# Fitting a nanobody to a helical face of a Spo0A homolog

How do you cover a surface that is both greasy and charged? On the clostridial Stage 0 sporulation protein A homolog, our site mixes helical leucines and valines with glutamates, lysines and arginine. Hiding hydrocarbon from water is generally favourable, but burying a charge without a partner is costly.

Target sequence: MRIILADDQSEVRSALKVLLEQQSGLNIVGEAAELSNLLIQAKENSPDVVLLDWELGNLRVSDIIPILRLISPGLKIIALSGRPEASKNALAAGADAFVSKGDQPEKLLEAIREITK

Starting nanobody: QVQLQESGGGLVQAGGSLRLSCAASGNISSLWSTGWYRQAPGKERELVASINVFGIRNYADSVKGRFTISRDNAKNTVYLQMNSLKPEDTAVYYCAAERILSFDIDGLEPTPVNYWGQGTQVTVSS

Here is the predicted structure of the unmutated complex.
């Protein structure tokens, strides 16, 4: 499974890499600190999943989801936010799952497992 | 291996303030969250405050509005600012860190590993 990490904080991306690269069959194929680079990496790296920070950049992340679908129609999008109330907006914008940043890391791993069934 | 070193405990009068520090060293990139627990005599150890890798902070109800957890990533140090201290806050305060869980999504159980500091005494006199 090929995963892109989209979050503007390098320490967040580093912690997610440690978590995910310990999992058998998961590979981090790209990292993006901003939405424009996310689009480039989605096109270049053929990812299966994007872990998408809902507060990434100054632009509306919801506007990027339709573009990601055009670039990679099979791409699964997991939205991450420190605001649990963002779940409704993320799913309505077309994210395939939502994970709260305040949850235990097992919730993220469960979401990845469920999304690829 | 992660080592946690607390400092800043002591004796303070009710209504006063203290700031606890927890410096982490070793393989700190393996940590998911760092925080503070406390244990008063005859009571169970309880979570006081924590901060995770996303910067999400969590507080026990008994300290909300009085205590603030913060992190300085350049110093690998987590702070607990304790204001408006009460005698009920008297306890040994422990820095604790949760390791990023290591398990295989295909069936191996997670093995969480927690690290603890030595503890620092906070005593609030009336």
């Amino acid at each position: 499974m090929r995963i892109i990490l989209a979050d503007d904080q390098s320490e967040v991306r580093s912690a997610l890499k440690v978590l995910l690269e310990q999992q058998s069959g998961l590979n981090i194929v790209g990292e993006a600190a901003e939405l424009s680079n996310l689009l480039i990496q989605a096109k270049e790296n053929s990812p299966d999943v994007v872990l998408l920070d809902w507060e990434l950049g100054n632009l509306r992340v919801s506007d990027i989801i339709p573009i990601l679908r055009l670039i990679s129609p099979g791409l699964k999008i997991i939205a991450l936010s420190g605001r649990p109330e963002a779940s409704k907006n993320a799913l309505a914008a077309g994210a395939d799952a939502f994970v709260s940043k305040g949850d235990q890391p097992e919730k993220l791993l469960e979401a990845i497992r469920e999304i690829t069934k | 291996q992660v080592q946690l070193q607390e400092s800043g405990g002591g004796l303070v009068q009710a209504g006063g303030s203290l700031r606890l520090s927890c410096a982490a060293s070793g393989n700190i990139s393996s940590l998911w969250s760092t925080g503070w627990y406390r244990q008063a005599p005859g009571k169970e150890r309880e979570l006081v405050a924590s901060i995770n890798v996303f910067g999400i902070r969590n507080y026990a109800d008994s300290v909300k509005g009085r205590f603030t957890i913060s992190r300085d990533n350049a110093k690998n140090t987590v702070y607990l600012q304790m204001n408006s201290l009460k005698p009920e806050d008297t306890a040994v305060y422990y820095c604790a860190a949760e390791r990023i869980l290591s398990f295989d999504i295909d069936g191996l159980e997670p093995t969480p590993v927690n690290y603890w500091g030595q503890g620092t005494q906070v005593t609030v006199s009336s």

Every structure and binding outcome here is a computer prediction, not a measurement. A script picks the swaps, and each mutant is compared with the template, the best design so far. Numbering is sequential along each chain, without an antibody scheme.

## Hydrophobic side chains in CDR2 and CDR3

The binder's Phe54, in CDR2, rests against target Val12, Leu16 and Lys101. Is p.Phe54Leu a favourable change for binding?

Prediction: No, strongly unfavourable, and the template stays. The mutant has no reliable placement on the target. Leucine is hydrophobic too, so the ring's size and flat shape probably matter.

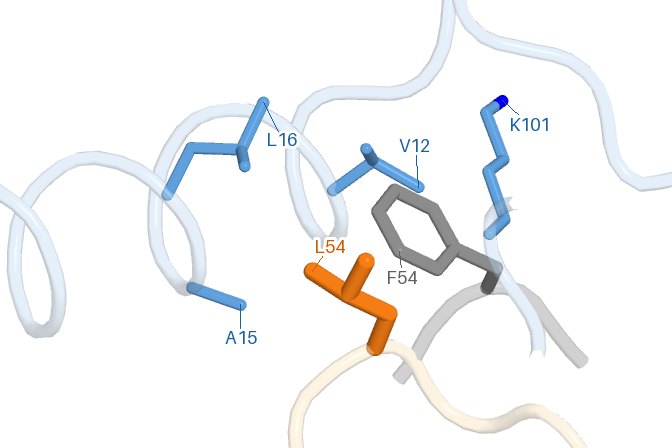
The p.Phe54Leu swap, with the old side chain gray, the new one orange, and target Val12, Ala15, Leu16 and Lys101 blue. Dashes in these pictures mark polar contacts in a single prediction; only those that persist from model to model count as bonds in the text.

In CDR3, binder Phe103 lies against target Glu106 and Leu109, and its backbone hydrogen-bonds to Gln23. Does p.Phe103Trp compromise recognition?

Prediction: No, recognition improves, and this mutant becomes the template. The tryptophan only grazes target Gln23, so its contacts do not explain the gain.

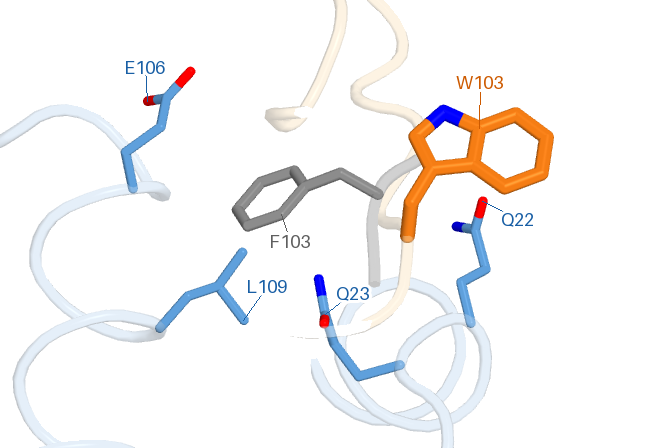
The p.Phe103Trp swap beside target Gln22, Gln23, Glu106 and Leu109.

Binder Val53, in CDR2, touches target Ala15. Does p.Val53Trp make the nanobody stickier?

Prediction: No, far less sticky, so valine stays. No convincing complex emerges, perhaps because a bulky indole cannot fit so close to the helix.

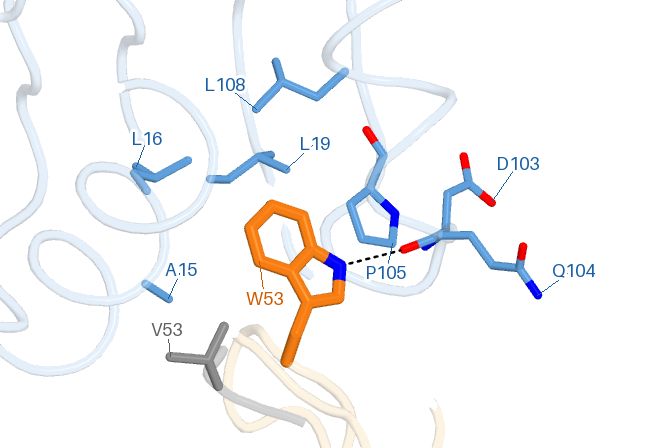
The p.Val53Trp swap with target residues including Ala15, Leu16 and Leu19.

## Contacts across the three loops

Binder Ser30, in CDR1, touches target Val18. In CDR2, Asn52 hydrogen-bonds to the backbone of target Lys101, while Phe54 meets target Val12, Leu16 and Lys101. CDR3's Ile105 has no lasting contact. Are p.Ser30Arg, p.Asn52Gln, p.Phe54Ala and p.Ile105Trp favourable together?

Prediction: No, strongly unfavourable, and none is kept. The binding geometry becomes uncertain. Losing the Phe54 ring is a plausible cause, although the swaps cannot be judged separately.

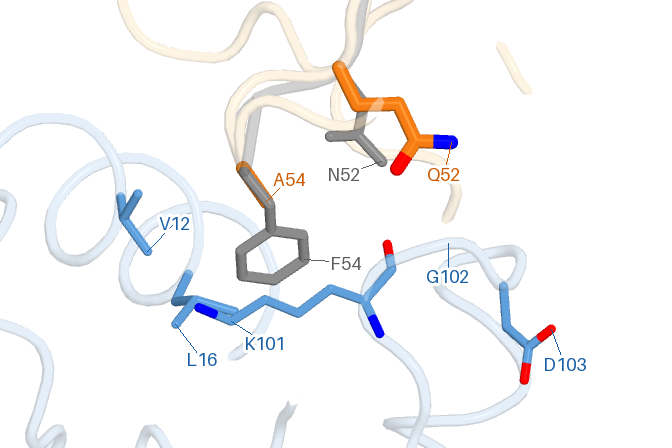
The p.Phe54Ala and p.Asn52Gln swaps laid onto the template's pose, near target Val12, Leu16 and Lys101.

Binder Asn52 bonds to the target's Lys101 backbone. In CDR3, Ile100 touches target Leu19 and Pro105, Ser102 touches target Gln23, and both backbones hydrogen-bond to target Gln22. Binder Ile105 still lacks a regular partner. Do p.Asn52His, p.Ile100Leu, p.Ser102Arg and p.Ile105Lys compromise recognition?

Prediction: Yes, severely, and the template stands. With no trustworthy complex to inspect, the contacts cannot tell us which swap does the damage.

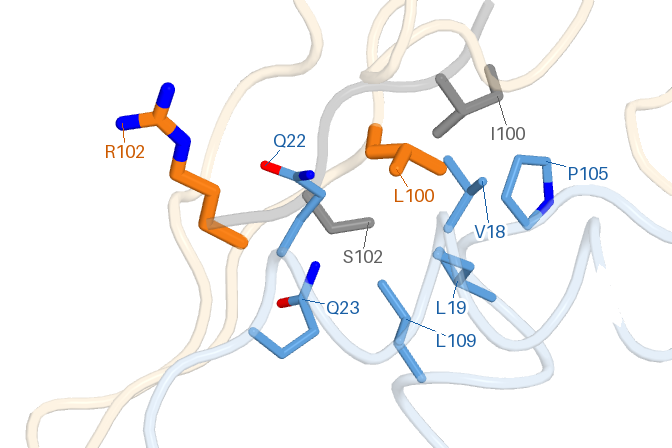
The p.Ile100Leu and p.Ser102Arg swaps near target Leu19, Gln22, Gln23 and Pro105.

Binder Trp32, in CDR1, spreads across target Ala15, Leu16, Leu19 and Pro105. Does p.Trp32Tyr make the nanobody stickier?

Prediction: No, far less sticky, so tryptophan stays. The mutant finds no well-defined position. Tyrosine's smaller, more polar side chain probably covers this greasy patch poorly.

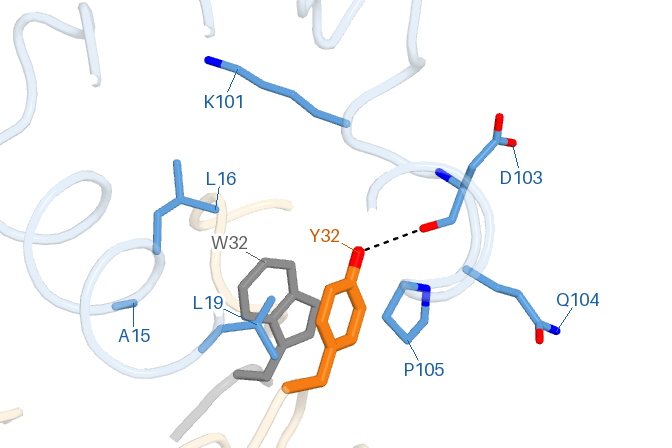
The p.Trp32Tyr swap near target Ala15, Leu16, Leu19 and Pro105.

Binder Gly55 in CDR2, and Glu98 and Ile105 in CDR3, make no persistent contacts, while CDR3's Asp104 touches target Ser24. Is the combination of p.Gly55Leu, p.Glu98Arg, p.Asp104Ser and p.Ile105Leu favourable?

Prediction: Yes, favourable, and all four enter the template. Leu55 meets target Glu11 and Val12. Arg98 hydrogen-bonds to target Gln104, rests on Pro105 and forms a salt bridge with Glu106. The binder's Ser104 backbone bonds to target Arg113, and its Leu105 reaches target Met1 and Leu26.

The nanobody also shifts. Its Trp32 gains target Leu108, its Phe54 gains target Leu80, and its framework Arg71 forms a salt bridge with target Glu11. Meanwhile, binder Ile56 and Ile100 leave target Gly102 and Leu19, respectively. Broader hydrophobic coverage and better charge matching may both help, but no single swap can claim the credit.

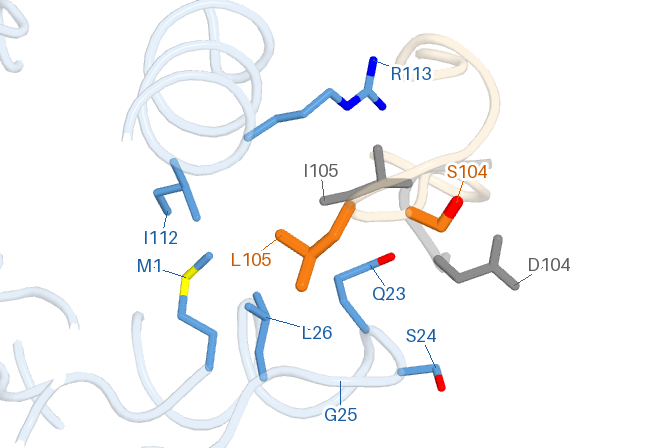
The p.Ile105Leu and p.Asp104Ser swaps near target Met1, Ser24, Leu26 and Arg113.

## Along CDR3

In this template, binder Ser102 has no consistent contact with the target. Does p.Ser102Gly compromise recognition?

Prediction: No, recognition is essentially unaffected, and the template keeps serine. Glycine finds no partner either. Elsewhere, binder Leu105 gains a backbone-to-backbone hydrogen bond with target Ser24, while binder Pro110 loses target Leu109, changes that may offset each other.

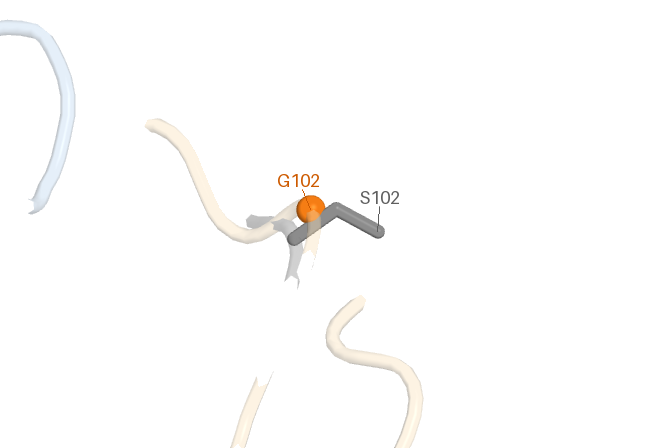
The p.Ser102Gly swap, with no target residue close enough to draw.

Further along the loop, binder Pro112 just brushes target Glu106. Does p.Pro112Thr make the nanobody stickier?

Prediction: Yes, stickier, and threonine joins the template. It hydrogen-bonds to target Glu106, a likely benefit since proline has no donor to offer a carboxylate. Binder Ile100 also regains target Leu19, and a backbone bond to target Arg113 passes from binder Leu108 to Gly107.

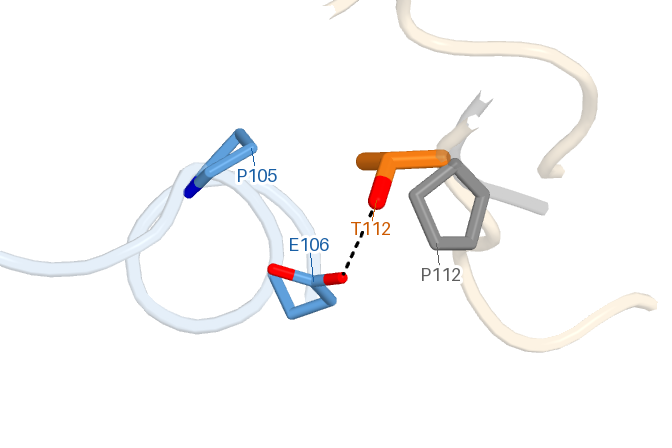
The p.Pro112Thr swap beside target Pro105 and Glu106.

## The patch around target Leu16 and Pro105

Binder Ser30 now skims target Leu19, and binder Trp32 covers target Leu19, Pro105 and Leu108. Binder Phe54 nestles among target Val12, Leu16, Leu80, Lys101 and Leu108, while binder Arg98 bonds to target Gln104 and touches Pro105. Are p.Ser30Gly, p.Trp32Tyr, p.Phe54His and p.Arg98Lys favourable together?

Prediction: No, strongly unfavourable, and all are dropped. The mutant cannot be placed reliably. Tyrosine at 32 has already fared badly alone, and polar histidine may suit these hydrophobic neighbours poorly.

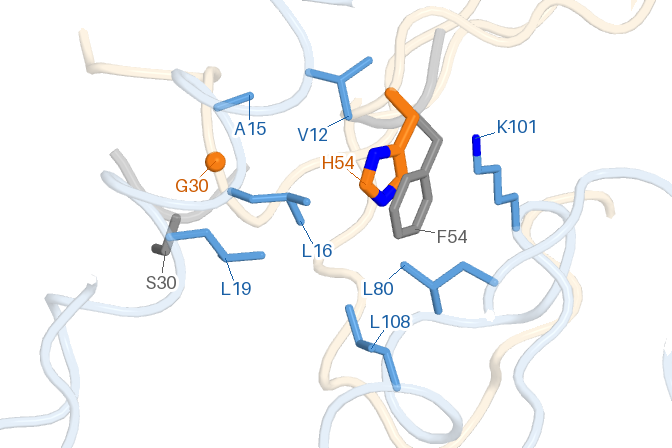
The p.Phe54His and p.Ser30Gly swaps laid onto the template's pose, near target Val12, Leu16, Leu19 and Leu80.

Does p.Trp32Met, which replaces the binder's CDR1 ring over target Leu19, Pro105 and Leu108, compromise recognition?

Prediction: Yes, severely, so tryptophan remains. Again there is no dependable complex. Taken with the tyrosine result, this suggests that the patch needs the indole's broad, rigid face.

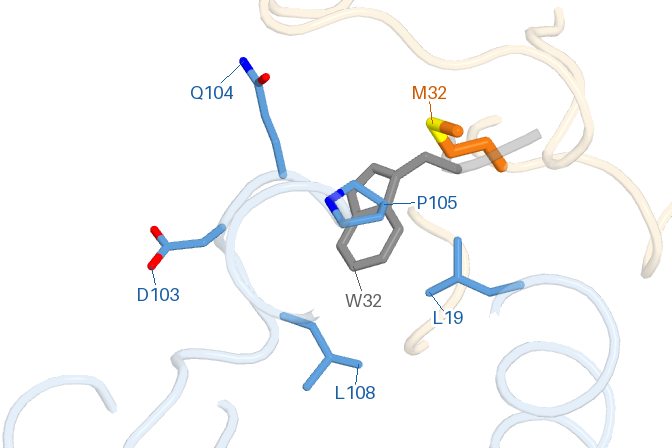
The p.Trp32Met swap near target Leu19, Gln104, Pro105 and Leu108.

Binder Arg98, in CDR3, hydrogen-bonds to target Gln104 and leans on Pro105. Does p.Arg98Lys alone make the nanobody stickier?

Prediction: No, about equally sticky, and arginine stays. Lysine keeps the contact with target Pro105 but loses the hydrogen bond, suggesting that a long, positive side chain is enough.

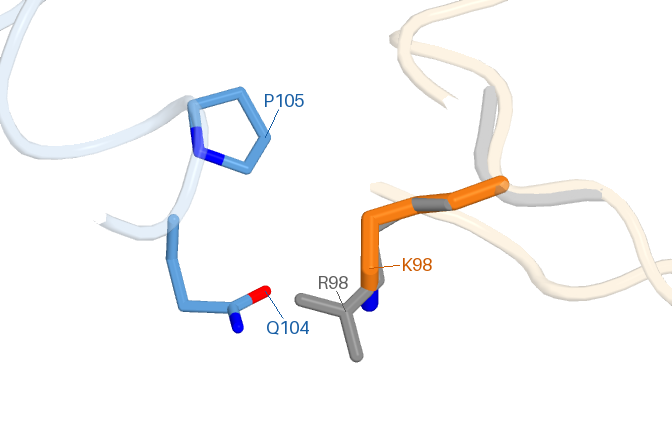
The p.Arg98Lys swap beside target Gln104 and Pro105.

Back in CDR2, Phe54 sits among target Val12, Leu16, Leu80, Lys101 and Leu108. Is p.Phe54Trp a favourable change?

Prediction: No, unfavourable, and the template is unchanged. Tryptophan loses target Leu108 while keeping the other neighbours. Since the smaller leucine also falls short, this pocket seems to select for shape.

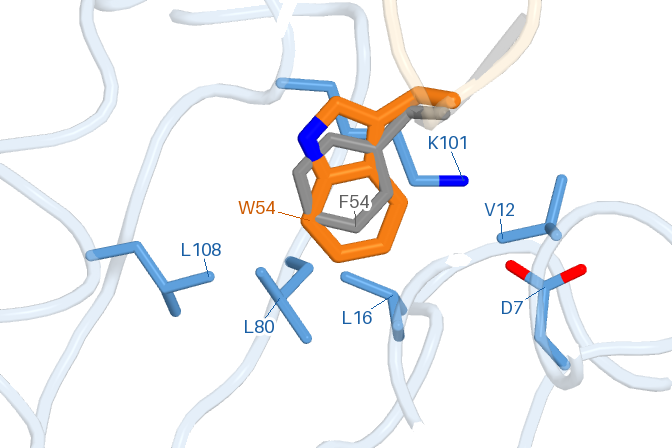
The p.Phe54Trp swap among target Val12, Leu16, Leu80, Lys101 and Leu108.

## The helix bearing target Glu106 and Arg113

Binder Thr112, in CDR3, hydrogen-bonds to target Glu106. Does p.Thr112Ser compromise recognition?

Prediction: No, recognition improves, and this mutant becomes the template. Serine bonds to target Glu106 through both its side chain and its backbone. Shedding threonine's methyl group may let the loop settle closer.

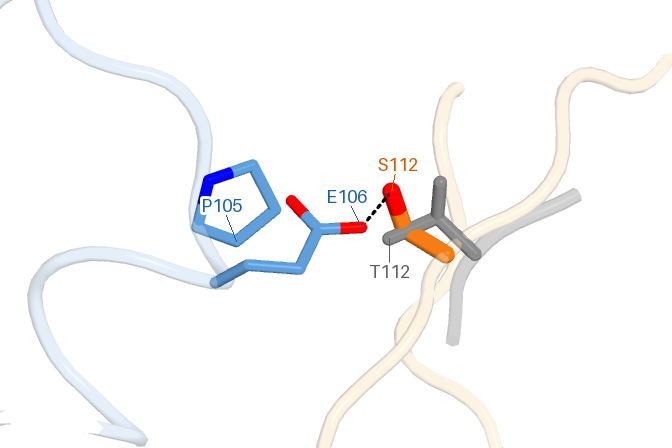
The p.Thr112Ser swap beside target Pro105 and Glu106.

The backbone of binder Gly107, also in CDR3, hydrogen-bonds to target Arg113. Does p.Gly107Gln make the nanobody stickier?

Prediction: No, less sticky, so glycine stays. The backbone bond survives, but other contacts rearrange. Binder Arg98, Ile100 and Trp103 gain polar links to target Glu106, Gln22 and the Leu19 backbone, respectively. Binder Ser29 loses target Gln22, and binder Leu55 and Arg71 lose target Glu11. Glycine may allow a loop shape that seats the whole nanobody better.

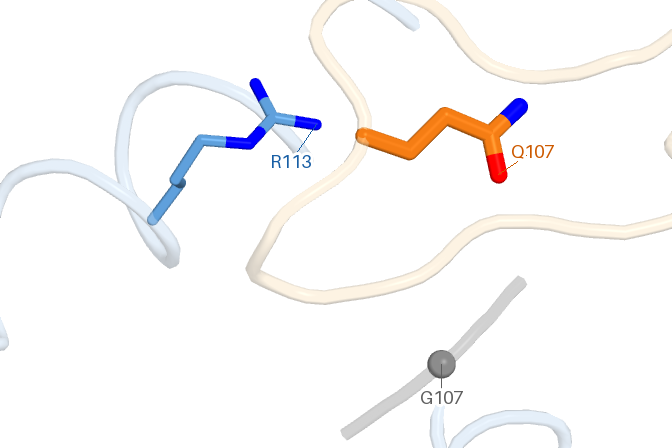
The p.Gly107Gln swap near target Arg113, with the old binder laid onto the new pose.

## The whole interface

The best design carries p.Gly55Leu, p.Glu98Arg, p.Phe103Trp, p.Asp104Ser, p.Ile105Leu and p.Pro112Ser. Its predicted binding is far better than the starting nanobody's, and its interface is modelled with confidence.

Final sequence: QVQLQESGGGLVQAGGSLRLSCAASGNISSLWSTGWYRQAPGKERELVASINVFLIRNYADSVKGRFTISRDNAKNTVYLQMNSLKPEDTAVYYCAARRILSWSLDGLEPTSVNYWGQGTQVTVSS

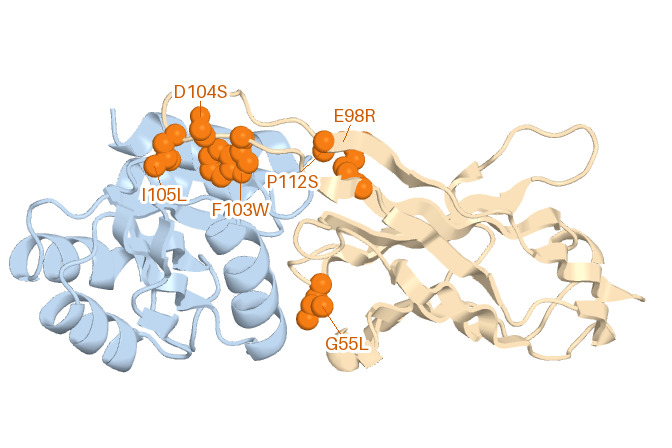
The final complex, with the target pale blue, the binder pale orange and side chains that differ from the start as orange spheres.

What does this target want? The predictions favour an aromatic core, with binder Trp32 over target Leu19 and Pro105, and binder Phe54 among target Val12, Leu16 and Leu80. The binder's compact Val53, along with Leu55, Ile100, Trp103 and Leu105, extends the hydrophobic coverage, though the two leucines arrive only as part of a group.

Around that core, the favoured design gives target charges partners. Glu106 takes a small hydrogen-bond donor at binder position 112, with serine the best tried. Target Glu11 pairs with framework Arg71 and Asn73, and target Arg113 with the CDR3 backbone and binder Glu109. Binder position 98 accepts arginine or lysine.

The predictions argue against shrinking binder Trp32, resizing Phe54 in either direction, putting a bulky ring at 53, or trading the flexible Gly107 for glutamine.